Substitutions in a minibinder against a DUF2442 domain-containing protein

The target is a DUF2442 domain-containing protein from Chromatiaceae.

Target sequence: MIKIIEANFIENGCLELAFSNGAKGVFDVWLYCSNRQGPLLEPLQSENYIKRYFIDMGALGWPNGLELSPERLYELCEIKQAA

Starting binder sequence: QVSIEVEKVTVEKKGDNTIVTATLKDPAKLADFLKKYPGRAKVKLWLDNDVSPIPAASEGKFENGKYIVTVPSANLKEGPLRVFLAAEALDKNQ

Predicted starting complex, target first:
Amino acid sequence: MIKIIEANFIENGCLELAFSNGAKGVFDVWLYCSNRQGPLLEPLQSENYIKRYFIDMGALGWPNGLELSPERLYELCEIKQAA
Amino acid sequence: QVSIEVEKVTVEKKGDNTIVTATLKDPAKLADFLKKYPGRAKVKLWLDNDVSPIPAASEGKFENGKYIVTVPSANLKEGPLRVFLAAEALDKNQ
Repeated sequence: MIKIIEANFIENGCLELAFSNGAKGVFDVWLYCSNRQGPLLEPLQSENYIKRYFIDMGALGWPNGLELSPERLYELCEIKQAA
Repeated sequence: QVSIEVEKVTVEKKGDNTIVTATLKDPAKLADFLKKYPGRAKVKLWLDNDVSPIPAASEGKFENGKYIVTVPSANLKEGPLRVFLAAEALDKNQ
């Protein structure tokens, strides 16, 4: 099972994610939220809140209870990294 | 950490709360994991709805081949629901 082993805030709502298979990608939190709605996403409009991410069981989480699975993030990052 | 395959997901709204039931493809895999690590197994079910993300439910029940969680209905929208289930053995310093 793929896991997130490291996450680093870059800028402009983006995090660099390192995965257990050696892949790296950029997760654009604001782009993710732009096509979605929900009370858990509202605080992510603030970069200061985005910086409060944590890793739990290889998943990316925030203090309000939002957690995104590592497999889902791997899919999203690959799409954004297509060049 | 082990990934637990889910065969079927059912959703039942009960007012402000919604019950999500994941029927496991191989329930013995989770049952054996829980027996191997009594008191030290952490189980999480992540829910992903195309319209909005849903928090992982950190408290759930494993019964009769099913993993059952309750989430606030405000966190769920109608539509396809993807689930990811995993279990991990917690060690104090490892």

All structures here are predicted, and every verdict on binding is computed from their interfaces rather than measured.

1. With K to Y at position 42, P to L at position 53 and F to Y at position 84, the binder ends up with worse predicted binding than at the start. Originally, its K42 forms a salt bridge with target D56, P53 nestles against target R36, L41 and L66, and F84 rests on target S69 and E71. The mutant cannot be placed reliably, so the loss cannot be traced to one substitution. The starting design stays.

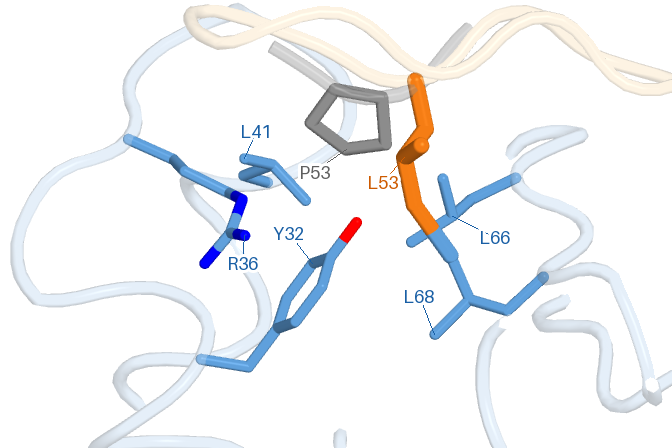
P to L at position 53, with the old side chain gray, the new one orange, and target residues including R36, L41 and L66 blue. Dashes in these pictures mark polar contacts in a single prediction; a bond that most other predictions lack is treated as absent in the text.

2. The binder is modified through K to R at position 42, I to S at position 54 and P to F at position 55, and its predicted affinity rises. R42 keeps the contacts with target D56 and M57. Where I54 only grazes target E67, S54 hydrogen-bonds to target Y32, pairs backbones with E67 and touches L68. F55 still covers target L40 and also bonds to the E67 backbone. Proline lacks a backbone NH, so replacing it plausibly helps the binder pair with this target strand. All three substitutions are carried forward.

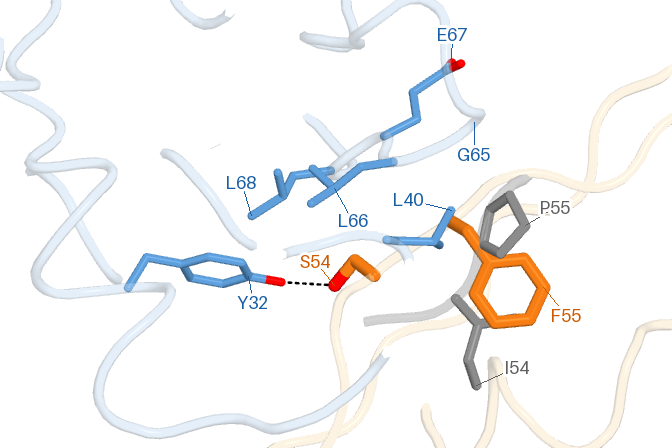
I to S at position 54 and P to F at position 55, beside target Y32, L40, E67 and L68.

3. Introducing W to N at position 46 and A to I at position 87 is predicted to lower binding sharply. Binder W46 spans target M57, A59, E67 and S69 and hydrogen-bonds to E67, whereas A87 hardly reaches target M57. No dependable arrangement emerges for the mutant, but losing the broad indole ring seems the likelier cause. Neither substitution is kept.

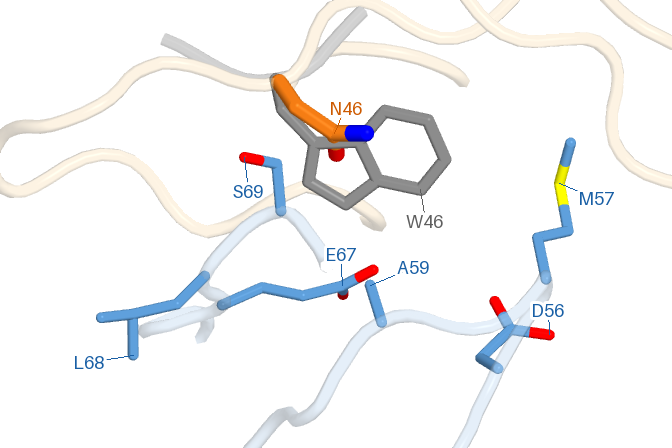
W to N at position 46, overlaid on the earlier pose, with target M57, A59, E67 and S69.

4. Modelling Q to M at position 1, K to N at position 44 and S to N at position 54 places the mutant far below the best design so far. Beforehand, binder Q1 bonds to the backbone of target M57, K44 bridges target D56 and E67, and S54 fits against target Y32, E67 and L68. The new contacts are uncertain, though removing a positive charge from between acidic residues is probably costly. The mutant is set aside.

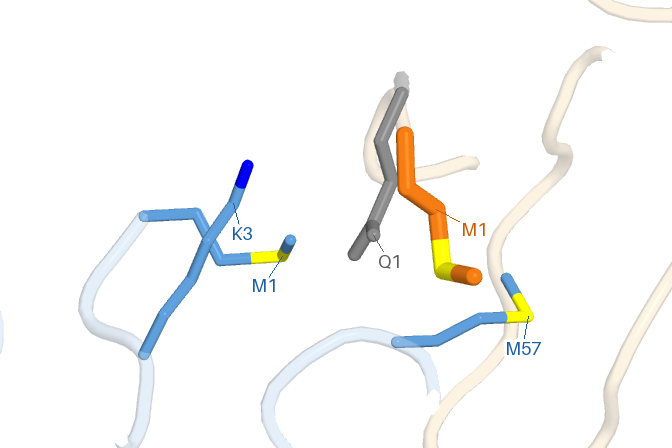
Q to M at position 1, overlaid on the earlier pose, with target M1, K3 and M57.

5. Next to the best design so far, the mutant with K to R at position 44, F to N at position 55 and E to Y at position 88 is predicted to bind far worse. It alters the lysine linking target D56 and E67, the ring covering target L40, and a glutamate lying against target M57. Its placement is too uncertain to show what fails, but retaining a positive charge at position 44 does not protect this combination, which is dropped.

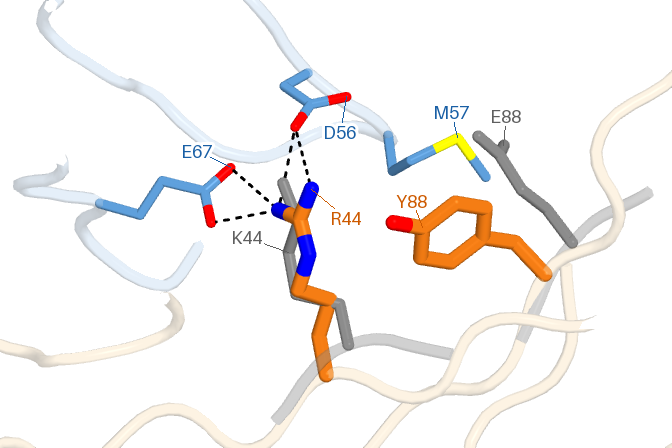
K to R at position 44 and E to Y at position 88, with target D56, M57 and E67.

6. For K to G at position 44, F to P at position 55 and A to V at position 74, the computed verdict is destabilizing for binding. Glycine cannot supply the salt bridges to target D56 and E67, and proline cannot donate a backbone hydrogen bond. Binder A74 only skims target P39, so the first two substitutions are the more plausible causes, although there is no trustworthy model of the complex. None is retained.

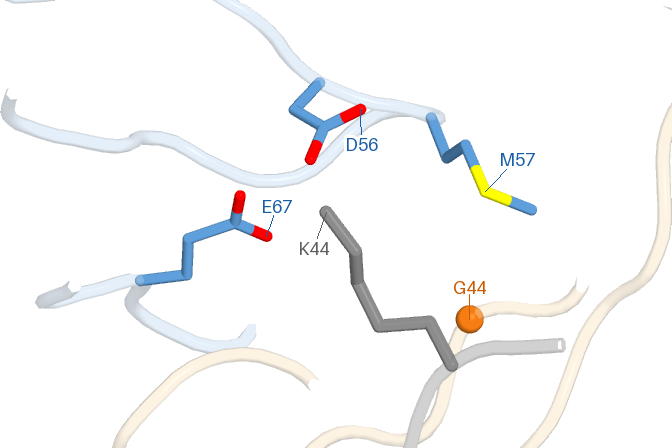
K to G at position 44, near target D56, M57 and E67.

7. As for D to E at position 48, V to K at position 51 and N to Y at position 75, the binder ends up with better predicted binding. Binder D48 pairs with target R72, while the longer E48 also reaches target R36 and hydrogen-bonds to Y32. Y75 extends a contact with target L40 to include P39, and K51 preserves the backbone bond to target Q37. Added reach and wider nonpolar cover may both contribute. All three are carried forward.

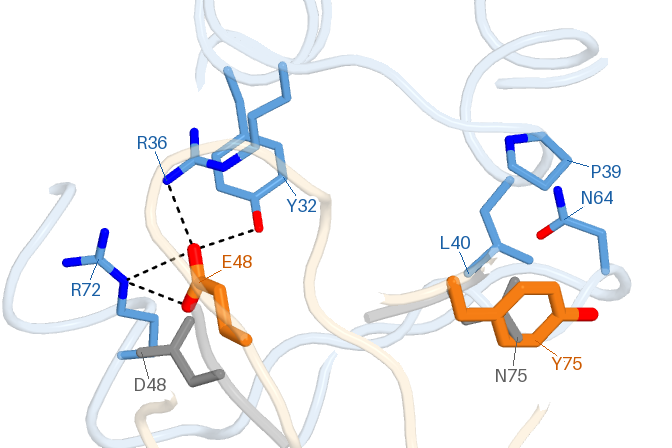
D to E at position 48 and N to Y at position 75, with target Y32, R36, P39, L40 and R72.

8. Through K to Y at position 77 and F to N at position 84, the binder's predicted affinity falls. K77 leans on target Q37, which Y77 only brushes. F84 lies across target S69, E71 and R72, whereas N84 holds only S69, adding a hydrogen bond there. Binder E48 also loses target Y32 and R36, so the cost may arise away from the substituted sites. The pair is discarded.

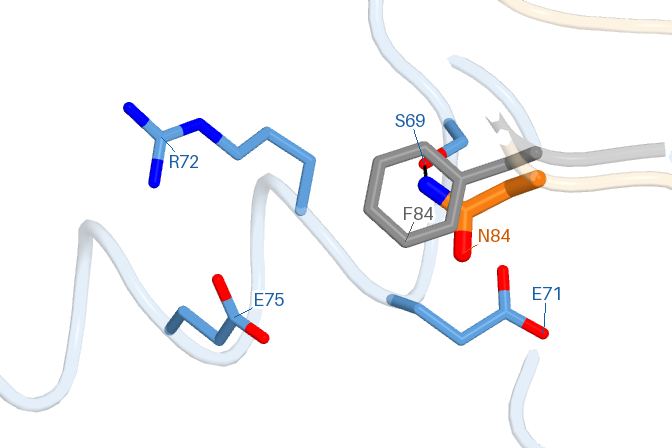
F to N at position 84, facing target S69, E71 and R72.

9. Introducing R to N at position 42, D to W at position 50 and P to W at position 53 greatly lowers modelled binding. Asparagine lacks the charge that pairs with target D56, and tryptophan may be too large for the niche that binder P53 occupies among target R36, L40, L41 and L66. Binder D50 has little contact to lose. These explanations remain tentative because the mutant has no well-defined pose, and it is not kept.

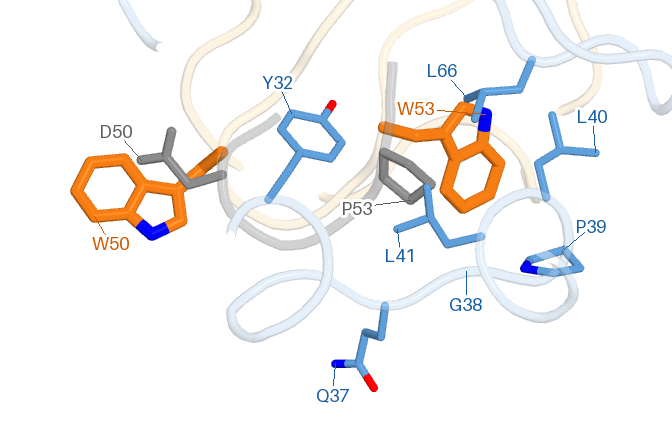
P to W at position 53 and D to W at position 50, with target Y32, L40, L41 and L66.

10. Computation places Q to E at position 1 with R to K at position 42 below the best design so far. Binder E1 gains a salt bridge to target K3 but gives up the glutamine's contacts with target M1 and M57. K42 keeps the arginine's partners, while binder E48 loses its bonds to target Y32 and R36. The new charge pair apparently fails to offset the losses, and both substitutions are dropped.

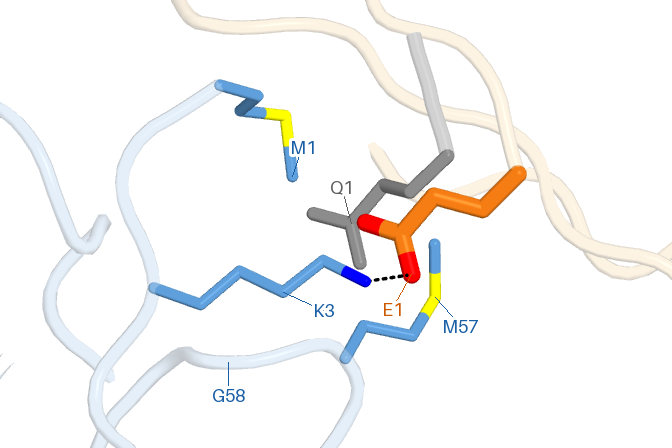
Q to E at position 1, beside target M1, K3 and M57.

11. Compared with the best design so far, the mutant with Y to V at position 75 and E to L at position 88 is expected to bind much worse. Binder Y75 covers target P39 and L40, which the smaller valine may not manage. Leucine removes a negative charge near target D56 and could suit neighbouring M57, yet no net benefit appears. The mutant's own contacts are unresolved, and it is left behind.

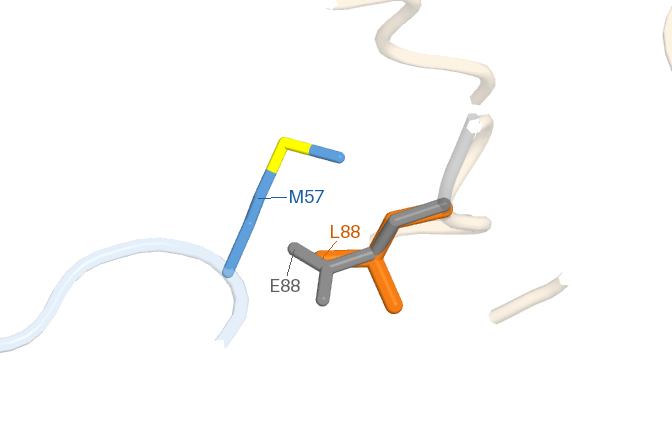
E to L at position 88, beside target M57.

12. The verdict on F to G at position 55 with R to S at position 82 is a large predicted loss of binding. Binder G55 loses both the contact with target L40 and the backbone bond to E67, perhaps because glycine makes the strand more flexible. S82 forfeits the salt bridge to target E75, though it also ends a close approach of like charges at target R72. Either site could account for the drop, and neither substitution is kept.

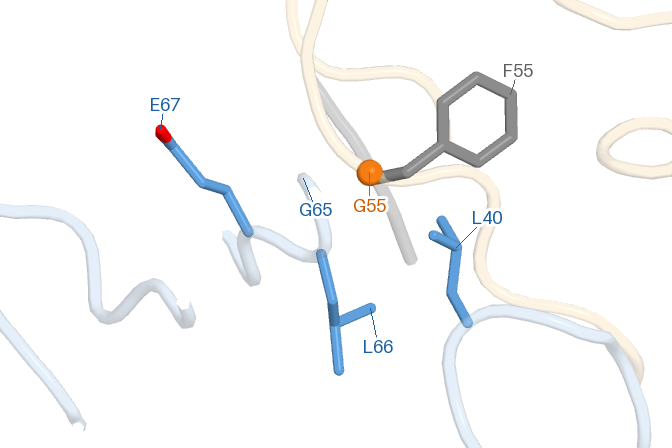
F to G at position 55, with target L40, G65, L66 and E67.

13. With Q to S at position 1 and V to I at position 2, the binder ends up binding better in the prediction. S1 trades the glutamine's spread of contacts over target M1, K3 and M57 for a hydrogen bond to K3. I2, like the valine, scarcely meets target M1, and binder F84 exchanges target R72 for M1. These small shifts do not clearly explain the gain. Both substitutions are carried forward.

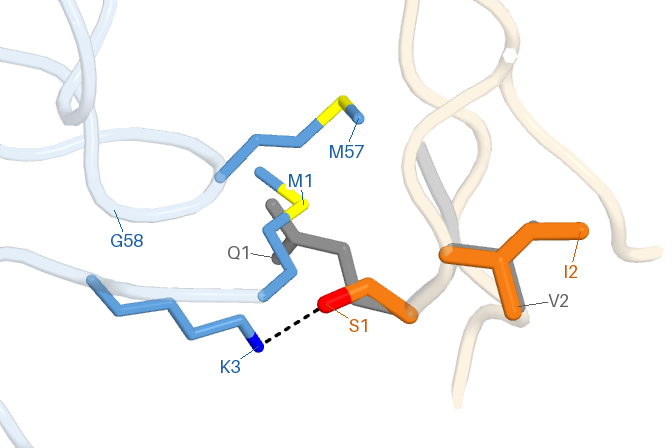
Q to S at position 1 and V to I at position 2, near target M1, K3 and M57.

14. The binder is modified through R to F at position 42, S to E at position 52 and A to F at position 86, and its computed affinity falls steeply. Phenylalanine cannot replace the salt bridge from R42 to target D56. The small S52 and A86 sit against target R36 and M1 respectively, so larger residues might crowd them, although the model offers no reliable geometry to check. The mutant is rejected.

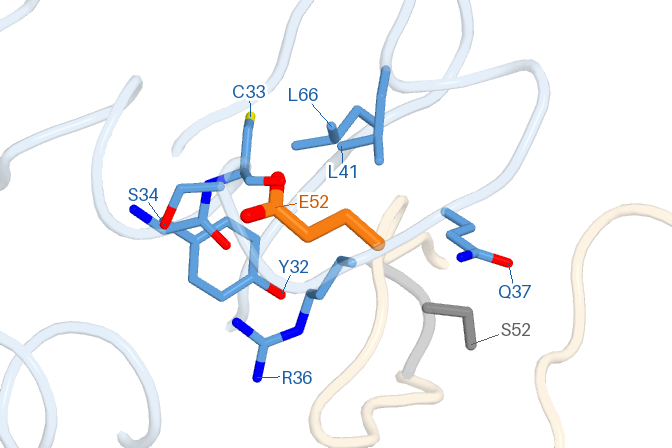
S to E at position 52, overlaid on the earlier pose, with target Y32, R36 and Q37.

15. Introducing R to K at position 40, N to T at position 49 and E to Q at position 88 raises predicted binding. Binder N49 only grazes target R36, whereas T49 bonds to it through the backbone. Q88 stays against target M57 but loses the salt bridge that E88 makes at this stage with target K3. Binder position 40 has no lasting contact either way. The added bond to R36 is a possible explanation, and all three substitutions are carried forward.

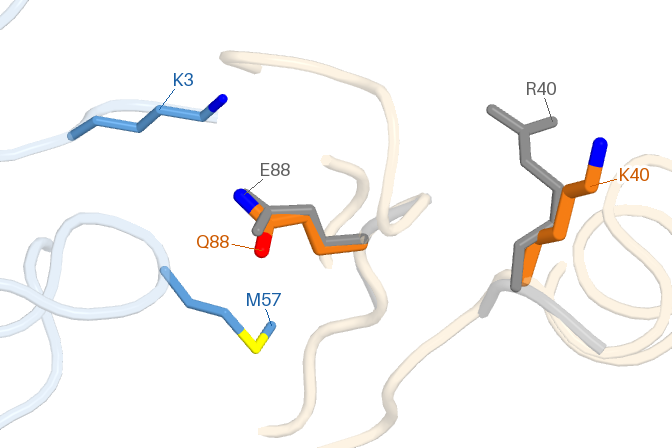
E to Q at position 88 and R to K at position 40, with target K3 and M57.

16. Modelling K to A at position 77 with Q to E at position 88 places the mutant about level with the best design so far. A77 loses the contact with target Q37, and either residue at position 88 rests on target M57. Unless the effects cancel, neither the lysine nor the choice between amide and acid matters much here. The mutant is not adopted.

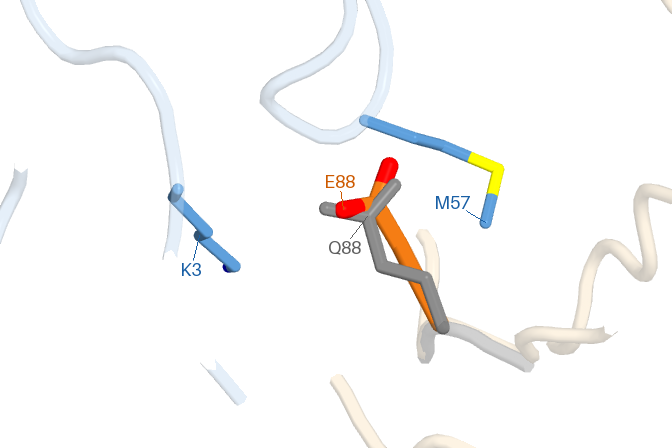
Q to E at position 88, near target K3 and M57.

17. Next to the best design so far, the mutant with Y to W at position 67 and F to D at position 84 is predicted to bind better. Binder position 67 makes no persistent contact before or after. D84 gains a hydrogen bond to target S69 but brings its charge close to target E71. Since N84 makes that bond too in the weaker mutant 8, the contacts leave the gain largely unexplained. Both substitutions are carried forward.

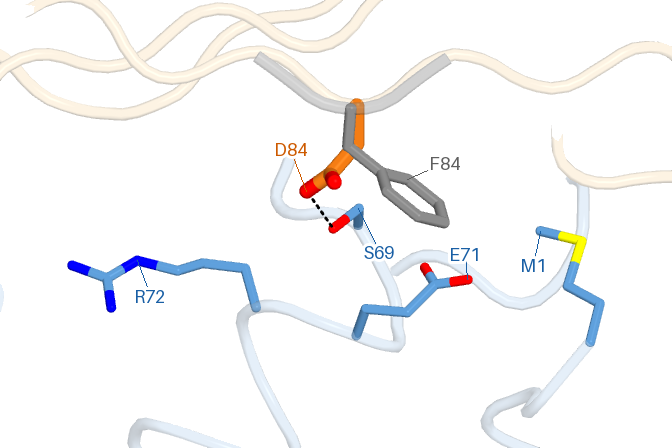
F to D at position 84, with target M1, S69, E71 and R72.

18. For R to M at position 42, E to Q at position 48 and F to Y at position 55, the computed verdict is strongly destabilizing. Binder M42 still touches target M57 but loses D56. Q48 remains against target R72 without the salt bridges to R36 and R72 or the bond to Y32. Y55 covers target L40 but loses the backbone bond to E67. Much of the packing survives, which suggests that the charged and polar links matter greatly. None is retained.

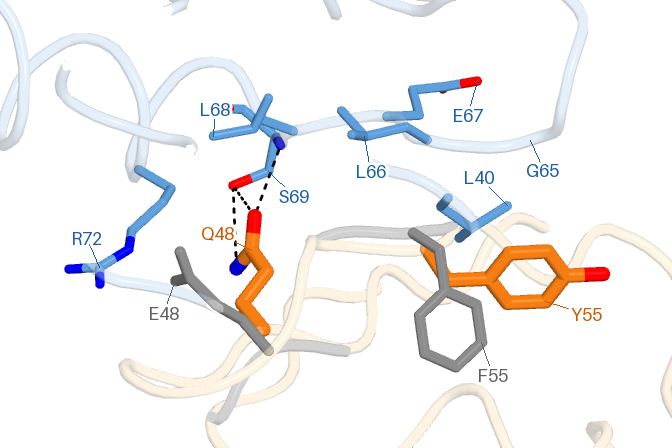
E to Q at position 48 and F to Y at position 55, with target L40, G65, E67 and R72.

19. As for R to K at position 42, E to K at position 48 and R to T at position 82, the binder ends up with far worse predicted binding. K42 preserves the bridge to target D56. K48, however, puts a positive charge where glutamate joins target R36 and R72, and T82 loses target E75. Repulsion and missing salt bridges probably outweigh a new pairing of binder D50 with target R72. The mutant is discarded.

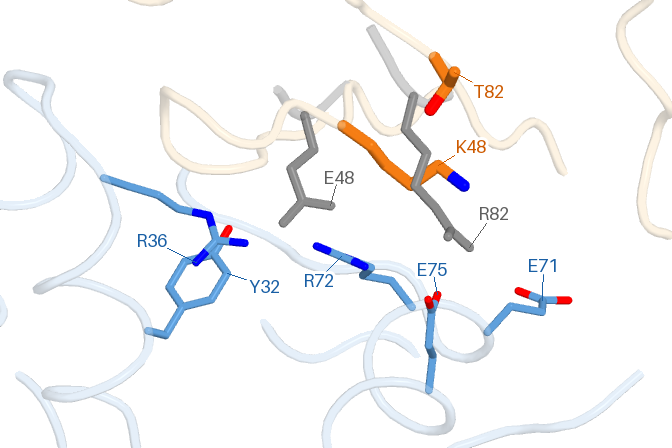
E to K at position 48 and R to T at position 82, with target Y32, R36, R72 and E75.

The best design overall is mutant 17, which accumulates the substitutions of mutants 2, 7, 13 and 15 along with its own. It has a confidently modelled interface and is predicted to bind far better than the starting design.

Final binder sequence: SISIEVEKVTVEKKGDNTIVTATLKDPAKLADFLKKYPGKARVKLWLETDKSPSFAASEGKFENGKWIVTVPSAYLKEGPLRVDLAAQALDKNQ

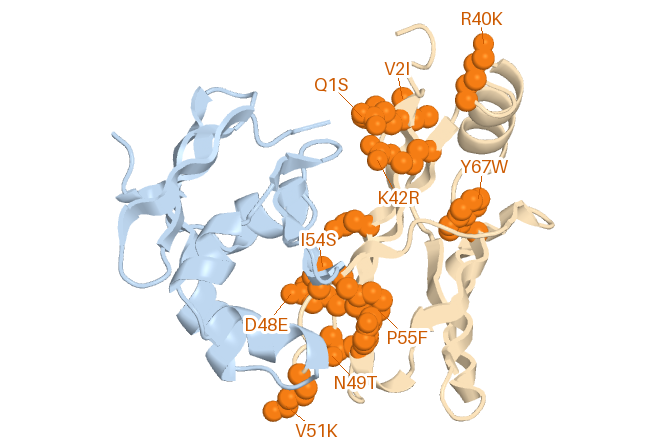
The final complex, with the target pale blue, the binder pale orange and side chains that differ from the start as orange spheres.

The predictions favor a binder that matches the target's separate charged patches, although substitutions made in groups leave each position's role an inference. Target D56 and E67 call for positive side chains, best represented here by R at binder position 42 and K at 44. Target R36 and R72 favor an acid with the reach of glutamate at binder position 48, and target E75 pairs with R at 82.

Between and around these charges, the models favor a broad tryptophan at binder position 46, a compact proline at 53, and F at 55 and Y at 75 over the nonpolar patch at target P39 and L40. Binder residues 54 to 56, with a small serine at 54, pair their backbone with target G65 and E67, while the preceding loop offers backbone bonds to target R36 and Q37. Binder position 84 need not be aromatic, and 88 appears to accept Q or E.

The changes to avoid are those that accompany the predicted losses: removing the charge at binder positions 42, 44 or 82, neutralizing or reversing it at 48, shrinking the aromatic residues at 46, 55 or 75, and putting bulky side chains at 53.